The starting design was a 122-residue nanobody against the transcription and mRNA export factor ENY2, with all three of its CDR loops resting on the target's helices.

Target sequence: MSREQNNTIRNSINAKLIETGERERLREALQLKLVECGWTKEVTAHCQEIVKKRGFENISIDELVAELVPKSRALVPNQVKKELLESIRLFLAKQNNL

Starting nanobody: QVQLQESGGGLVQAGGSLRLSCAASGNILMILISGWYRQAPGKERELVAGILSDSLSNYADSVKGRFTISRDNAKNTVYLQMNSLKPEDTAVYYCAVLVLVADVPDLITVYWGQGTQVTVSS

The structures here were all computed, and each change in binding reflects a model's estimate for that variant, with nothing measured. Numbering runs sequentially along each chain and follows no antibody scheme.

The interface was mostly hydrophobic. CDR1 reached from target Arg27 to target Cys47, Phe56 and Leu64, while CDR2 lay against target Gln48, Val51 and Lys52. CDR3 covered target Trp39 and the stretch from target Ile61 to Arg73, and binder Asp103 formed a salt bridge with target Arg23. Every mutation below was made in the binder, starting from the best design at that point, which I call the parent.

Trial 1 combined p.Leu56Met in CDR2 with p.Leu98Gln in CDR3. Leu56 had touched target Lys52, and Leu98 had sat against target Ile61, Leu64, Val65 and Leu68. The variant was predicted to bind far less tightly than the parent. Met56 added target Gln48 and Val51, but Gln98 lost both target leucines. Placing a polar amide on that greasy patch was probably costly, although neither mutation was tested alone.

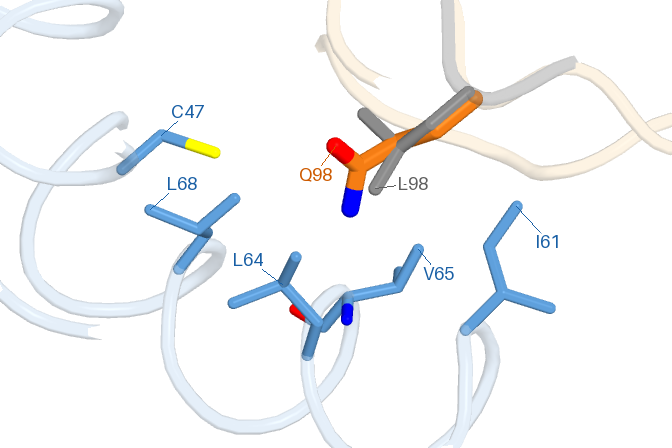
The p.Leu98Gln site with target Ile61, Leu64, Val65 and Leu68, showing the old side chain in gray, the new in orange and target residues in blue. The close-ups each come from a single predicted structure, whose polar contacts are dashed; the text goes by what most predictions agree on, which may be fewer bonds.

Trial 2 made p.Asn27Tyr and p.Leu29Pro in CDR1 and p.Leu100Ile in CDR3. Asn27 had hydrogen-bonded to target Arg27, and both leucines had leaned on target Trp39 and Thr40. When the binder took these on, the predicted result was a large loss of binding. No reliable pose emerged, so contacts could not explain it, but proline may have distorted CDR1.

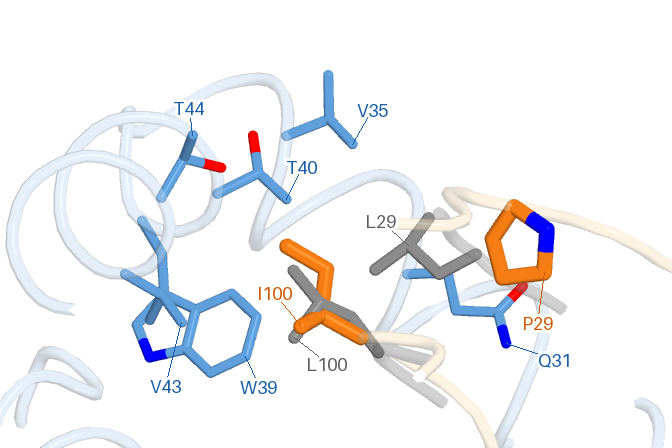
Mutations p.Leu100Ile and p.Leu29Pro with target Val35, Trp39, Thr40 and Val43.

Trial 3 put p.Gly50Val and p.Asp54Gln into CDR2, where Gly50 had grazed target Phe56 and Asp54 had hydrogen-bonded to target Gln48. In their presence, modelled binding appeared greatly diminished. Val50 settled against target Phe56 while binder Ile33 lost it, and Gln54 found no steady partner. Adding a side chain at position 50 may have upset the neighbouring packing.

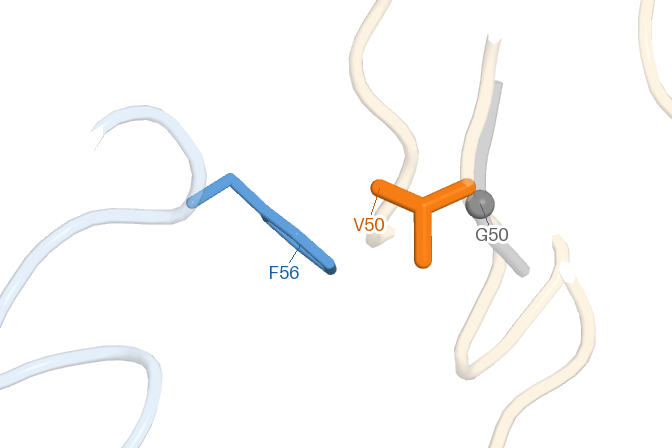
Mutation p.Gly50Val beside target Phe56.

Trial 4 tried p.Leu56Phe and p.Leu98Phe, replacing the leucines on target Lys52 and on the patch around target Leu64, respectively. The predicted affinity trailed the parent's by a wide margin. The binder could not be placed with confidence, so I can only suggest that the rings were too bulky or rigid for one or both sites.

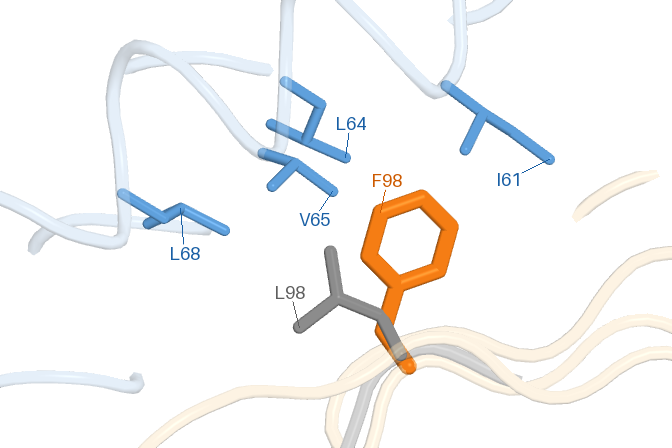
Mutation p.Leu98Phe with target Ile61, Leu64, Val65 and Leu68.

Trial 5 examined p.Ile33Leu, p.Leu52Ala and p.Ala102Pro, one in each CDR. Ile33 had contacted target Cys47, Phe56 and Leu64; Leu52, target Gln48 and Val51; and Ala102, target Leu30 and Gln31. Computed binding was diminished. Pro102 kept the alanine's partners, but Leu33 held only target Phe56, Ala52 hardly reached the target, and binder Leu98 and Leu100 both shed contacts. Thinner hydrophobic packing was the likely cause.

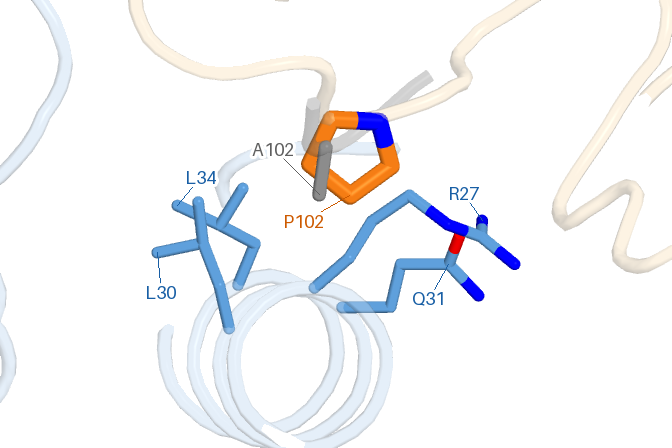
Mutation p.Ala102Pro near target Leu30, Gln31 and Leu34.

Trial 6 was p.Leu107Val alone, at a CDR3 leucine lying against target Trp39 and Arg73. The complex was predicted to be much less tight than the parent's. Val107 kept the tryptophan but not the arginine, and binder Leu98 came away from target Val65 and Leu68. A new hydrogen bond from the binder's Val101 backbone to target Gln31 did not compensate. Leucine's extra reach seemed to help seat the whole loop.

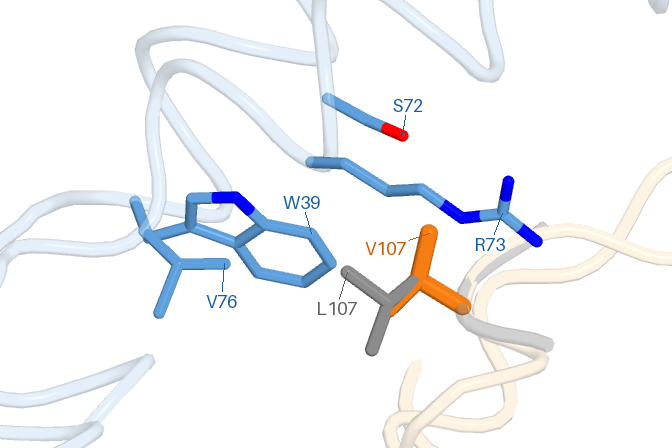
Mutation p.Leu107Val with target Trp39, Ser72 and Arg73.

Trial 7 changed CDR3 with p.Leu100Asn, p.Ile108Asp and p.Val110Trp. Leu100 had covered target Trp39, Thr40 and Val43; Ile108, target Leu68 and Ser72; and Val110, target Ile61 and Val65. Taking on all three brought a steep loss of predicted binding. There was no dependable structure to inspect, though polar groups on a hydrophobic face and an oversized tryptophan were both plausible liabilities.

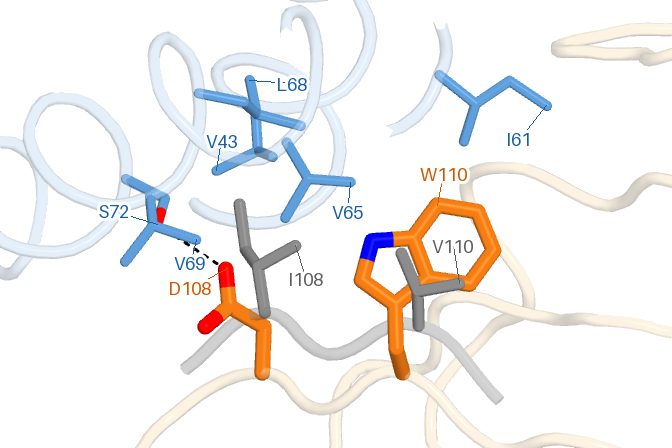
Mutations p.Val110Trp and p.Ile108Asp with target Ile61, Val65, Leu68 and Ser72.

Trial 8 made p.Leu52Phe, p.Asp54Thr and p.Leu56Met, at CDR2 residues that between them had engaged target Gln48, Val51 and Lys52. With these present, modelled binding appeared essentially unaffected, and the parent was kept. Phe52 lay against target Cys47, Gln48 and Phe56, Thr54 had no stable contact, and Met56 only brushed target Gln48. Either the lost contacts mattered little or the new ring offset them.

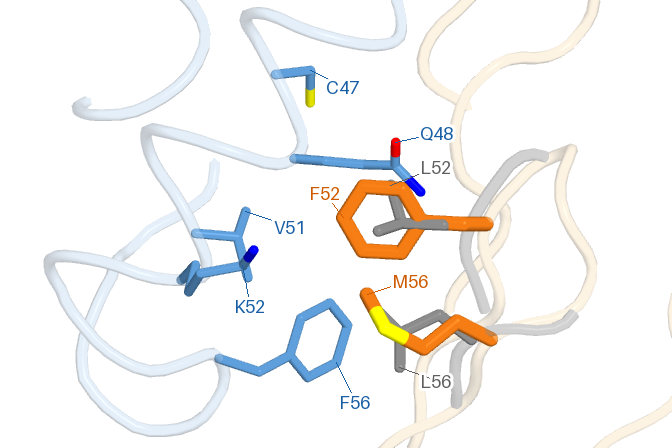
Mutations p.Leu52Phe and p.Leu56Met with target Cys47, Gln48, Lys52 and Phe56.

Trial 9 paired p.Leu100Pro with p.Ile108Asp, replacing side chains that had rested on target Trp39 and Leu68, respectively. The expected affinity fell far short of the parent's. The pose was too uncertain to read, but proline restricts the backbone and aspartate is costly to bury, so either could have unsettled CDR3.

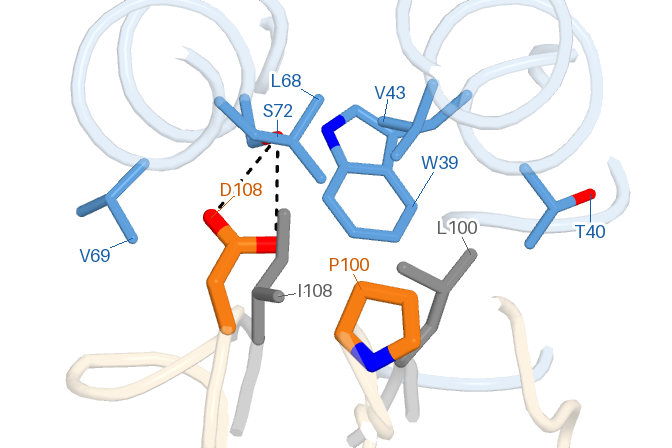
Mutations p.Leu100Pro and p.Ile108Asp with target Trp39, Val43 and Leu68.

Trial 10 looked at p.Ile33Arg, p.Ser53Tyr and p.Leu100Ser. Ile33 and Leu100 had occupied the patches around target Cys47 and Trp39, while Ser53 in CDR2 had just reached target Thr44. Predicted binding was sharply reduced. No convincing arrangement of the complex was found, perhaps because two hydrophobic contact residues had become charged or polar at once.

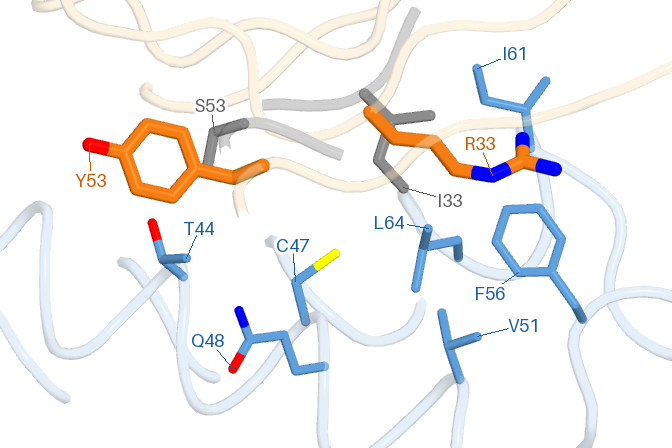
Mutations p.Ile33Arg and p.Ser53Tyr with target Thr44, Cys47, Phe56 and Leu64.

Trial 11 joined p.Asn27Glu to p.Ile51Trp. Asn27 had hydrogen-bonded to target Arg27, and Ile51 in CDR2 had skimmed target Phe56. The variant was modelled as binding less tightly than the parent. Glu27 formed a salt bridge with target Arg27 but also sat near target Glu24, whose like charge may have cancelled the benefit. Trp51 gained no packing, and binder Leu100 lost target Val43.

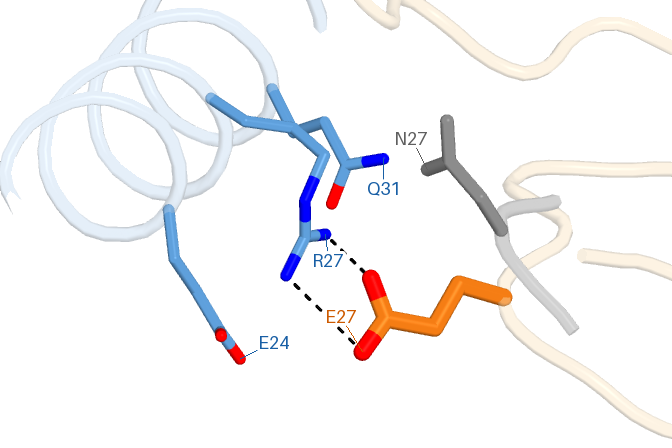
Mutation p.Asn27Glu near target Glu24 and Arg27.

Trial 12 was p.Ile108Val, at the CDR3 residue touching target Leu68 and Ser72. Once the binder took it on, the result was an improvement in predicted binding, and this variant became the parent. Val108 kept the leucine contact and gave up the serine. The contacts did not explain the gain, though a smaller side chain that stayed hydrophobic may have fitted more easily.

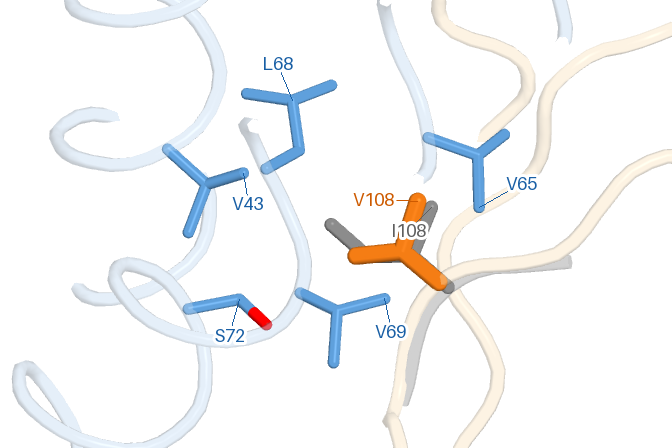
Mutation p.Ile108Val with target Val65, Leu68 and Ser72.

Trial 13 tested p.Ile33Leu by itself, where isoleucine had met target Cys47, Phe56 and Leu64. In its presence, computed binding appeared diminished. As in trial 5, Leu33 retained only target Phe56, and a new salt bridge between binder Asp54 and target Lys52 did not make up for it. The two side chains are isomers, so this site apparently cared where the branch fell.

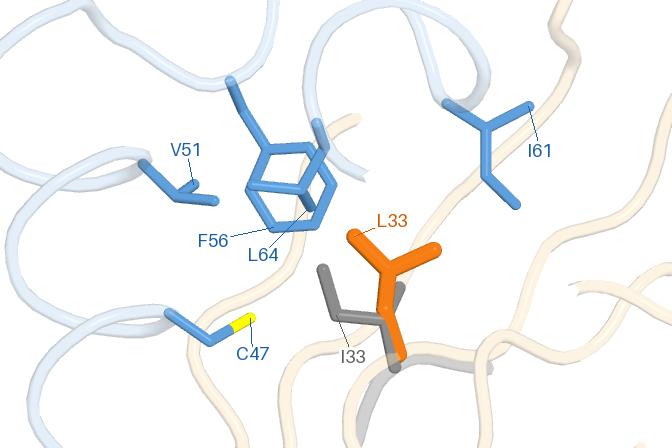
Mutation p.Ile33Leu with target Cys47, Phe56 and Leu64.

Trial 14 made p.Leu100Phe, at the leucine on target Trp39, Thr40 and Val43. Its predicted affinity lagged far behind the parent's. Phe100 had the same partners, so its own contacts gave no explanation. Binder Leu29 lost target Trp39 while new contacts formed around target Phe56 and Ile61, hinting that the larger ring shifted how the binder sat.

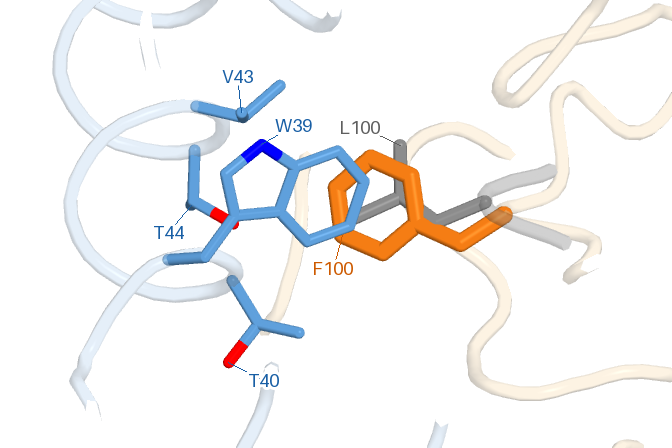
Mutation p.Leu100Phe with target Trp39, Thr40 and Val43.

Trial 15 examined p.Val97Trp, p.Leu100Trp and p.Asp106Gln in CDR3. Val97 had lightly touched target Ile61, Leu100 had lain on the target Trp39 patch, and Asp106 had formed a salt bridge with target Arg73. Modelled binding was heavily diminished. No trustworthy pose resulted, leaving crowding by the tryptophans as a reasonable guess.

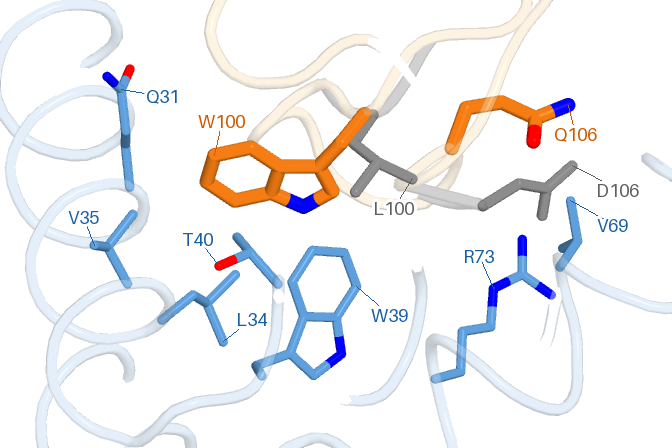
Mutations p.Leu100Trp and p.Asp106Gln with target Trp39, Thr40 and Arg73.

Trial 16 spread p.Met30Lys, p.Asn58Gly and p.Val104Leu across the three CDRs. Met30 had grazed target Thr40 and Thr44, Asn58 had rested on target Phe56, and Val104 had lacked a steady partner. The complex was predicted to be tighter than the parent's, and all three were carried forward. Lys30 packed against target Thr40, Gly58 made little contact, and Leu104 reached target Leu30 and formed a backbone hydrogen bond to target Arg23. Binder Trp112 also picked up target Ile61, while binder Asp106 lost its salt bridge. The new foothold at 104 was an attractive explanation, but it was never isolated.

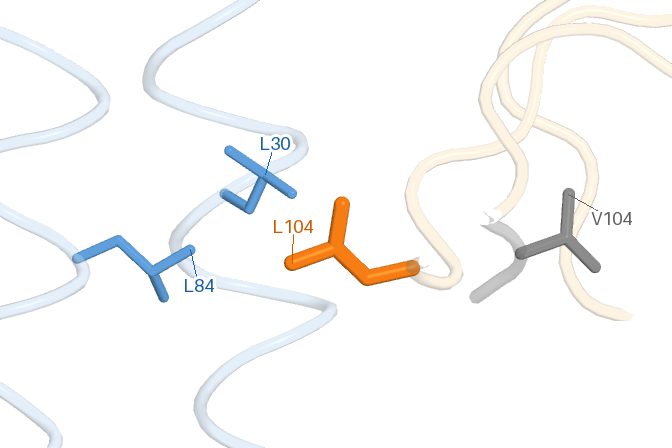
Mutation p.Val104Leu with target Leu30 and Leu84.

Trial 17 combined p.Leu29Ile with p.Ser57Met. In this parent Leu29 had touched target Gln31, Val35 and Trp39, and Ser57 in CDR2 had only skirted target Phe56. Adopting the pair improved predicted binding, so both passed into the parent. Ile29 contacted target Gln31 and Thr40, and Met57 stayed marginal. Binder Leu52 and Leu56 gained target Cys47 and Val51, respectively, so the benefit may have come indirectly through a better-seated CDR2.

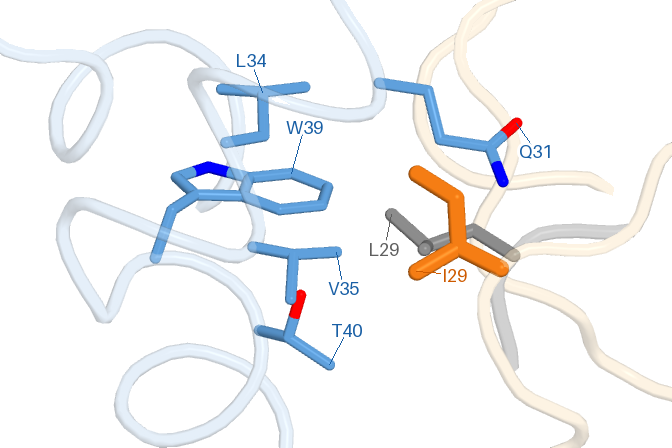
Mutation p.Leu29Ile with target Gln31, Val35, Trp39 and Thr40.

Trial 18 made p.Ile33Val, p.Leu52Tyr and p.Tyr59Glu. Ile33 had met target Cys47, Phe56 and Leu64, Leu52 had met target Cys47, Gln48 and Val51, and Tyr59 in CDR2 had made a backbone hydrogen bond to target Glu57. With these in place, computed binding appeared about the same, and the parent stayed. Val33 and Glu59 made only glancing contacts, while Tyr52 lay on target Val51 and Phe56 and binder Tyr37 reached target Ile61. The aromatic packing may have balanced what valine gave up.

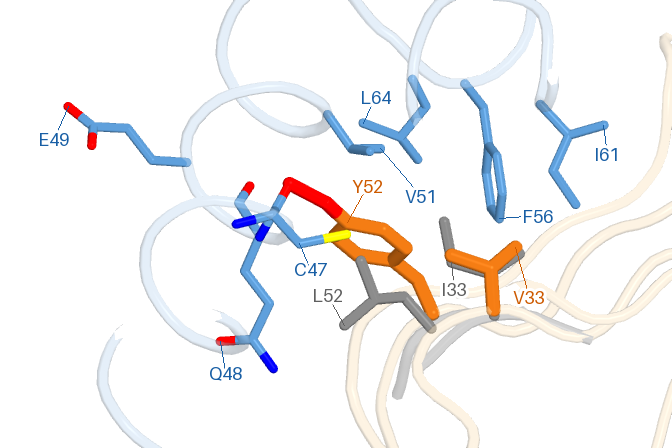
Mutations p.Leu52Tyr and p.Ile33Val with target Cys47, Val51, Phe56 and Leu64.

Trial 19 introduced p.Met57Leu, p.Ala102Tyr and p.Leu107Ile. Met57 had brushed target Phe56, Ala102 had sat on target Leu30 and Gln31, and Leu107 had spanned target Trp39, Ser72 and Arg73. The predicted affinity was far below the parent's. Leu57 remained peripheral, Tyr102 contacted target Leu30 and Leu34, and Ile107 lost target Trp39. Binder Leu104 also lost target Leu30, so the tyrosine may have displaced it, and a beta-branched residue may again have fitted poorly at 107.

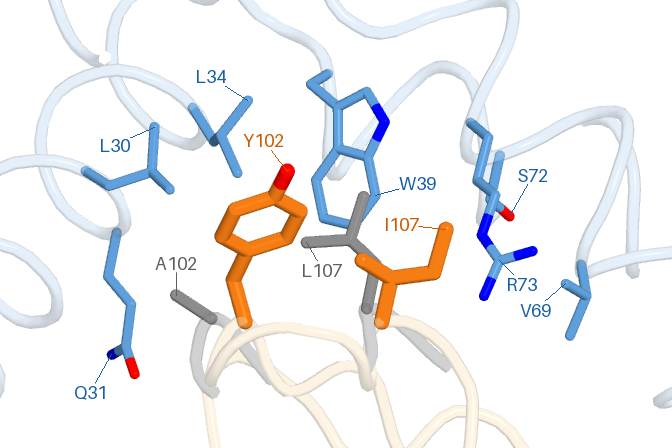
Mutations p.Ala102Tyr and p.Leu107Ile with target Leu30, Leu34, Trp39 and Arg73.

The best design overall came from trial 17 and carried p.Leu29Ile, p.Met30Lys, p.Ser57Met, p.Asn58Gly, p.Val104Leu and p.Ile108Val. It was predicted to bind far better than the starting design, with a confidently modelled interface.

Final nanobody: QVQLQESGGGLVQAGGSLRLSCAASGNIIKILISGWYRQAPGKERELVAGILSDSLMGYADSVKGRFTISRDNAKNTVYLQMNSLKPEDTAVYYCAVLVLVADLPDLVTVYWGQGTQVTVSS

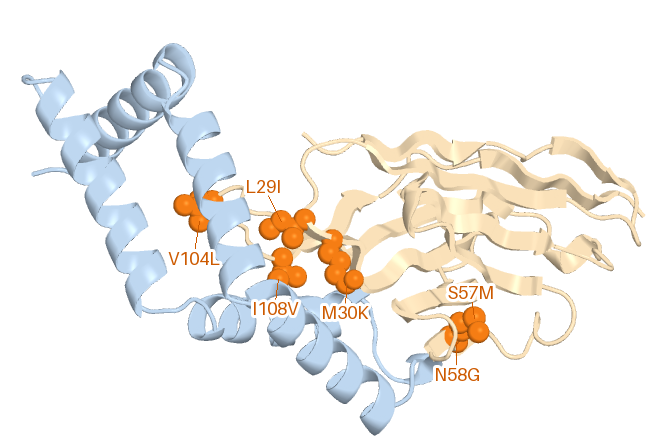
The final complex, with the target in pale blue, the binder in pale orange and side chains that differ from the start as orange spheres.

For this target, the predictions favored a broad hydrophobic face of closely fitted aliphatic side chains. Its core was binder Leu98 on the helix from target Ile61 to Leu68, binder Leu100 and Leu107 on target Trp39, and binder Ile33 among target Cys47, Phe56 and Leu64. Single mutations favored leucine over phenylalanine at binder position 100, leucine over valine at 107, isoleucine over leucine at 33, and valine over isoleucine at 108. Binder Leu104 on target Leu30 and binder Ile29 on target Gln31 and Thr40 were favored too, though only as parts of combinations.

CDR2 looked more tolerant in places, since variants with an aromatic residue at binder position 52 held level despite losing a hydrogen bond. The predictions argued against polar, charged or aromatic replacements in the CDR3 core, mostly on evidence from combined mutations, and an added salt bridge was no guarantee of a gain. Above all, they argued against treating leucine, isoleucine and valine as interchangeable on this surface.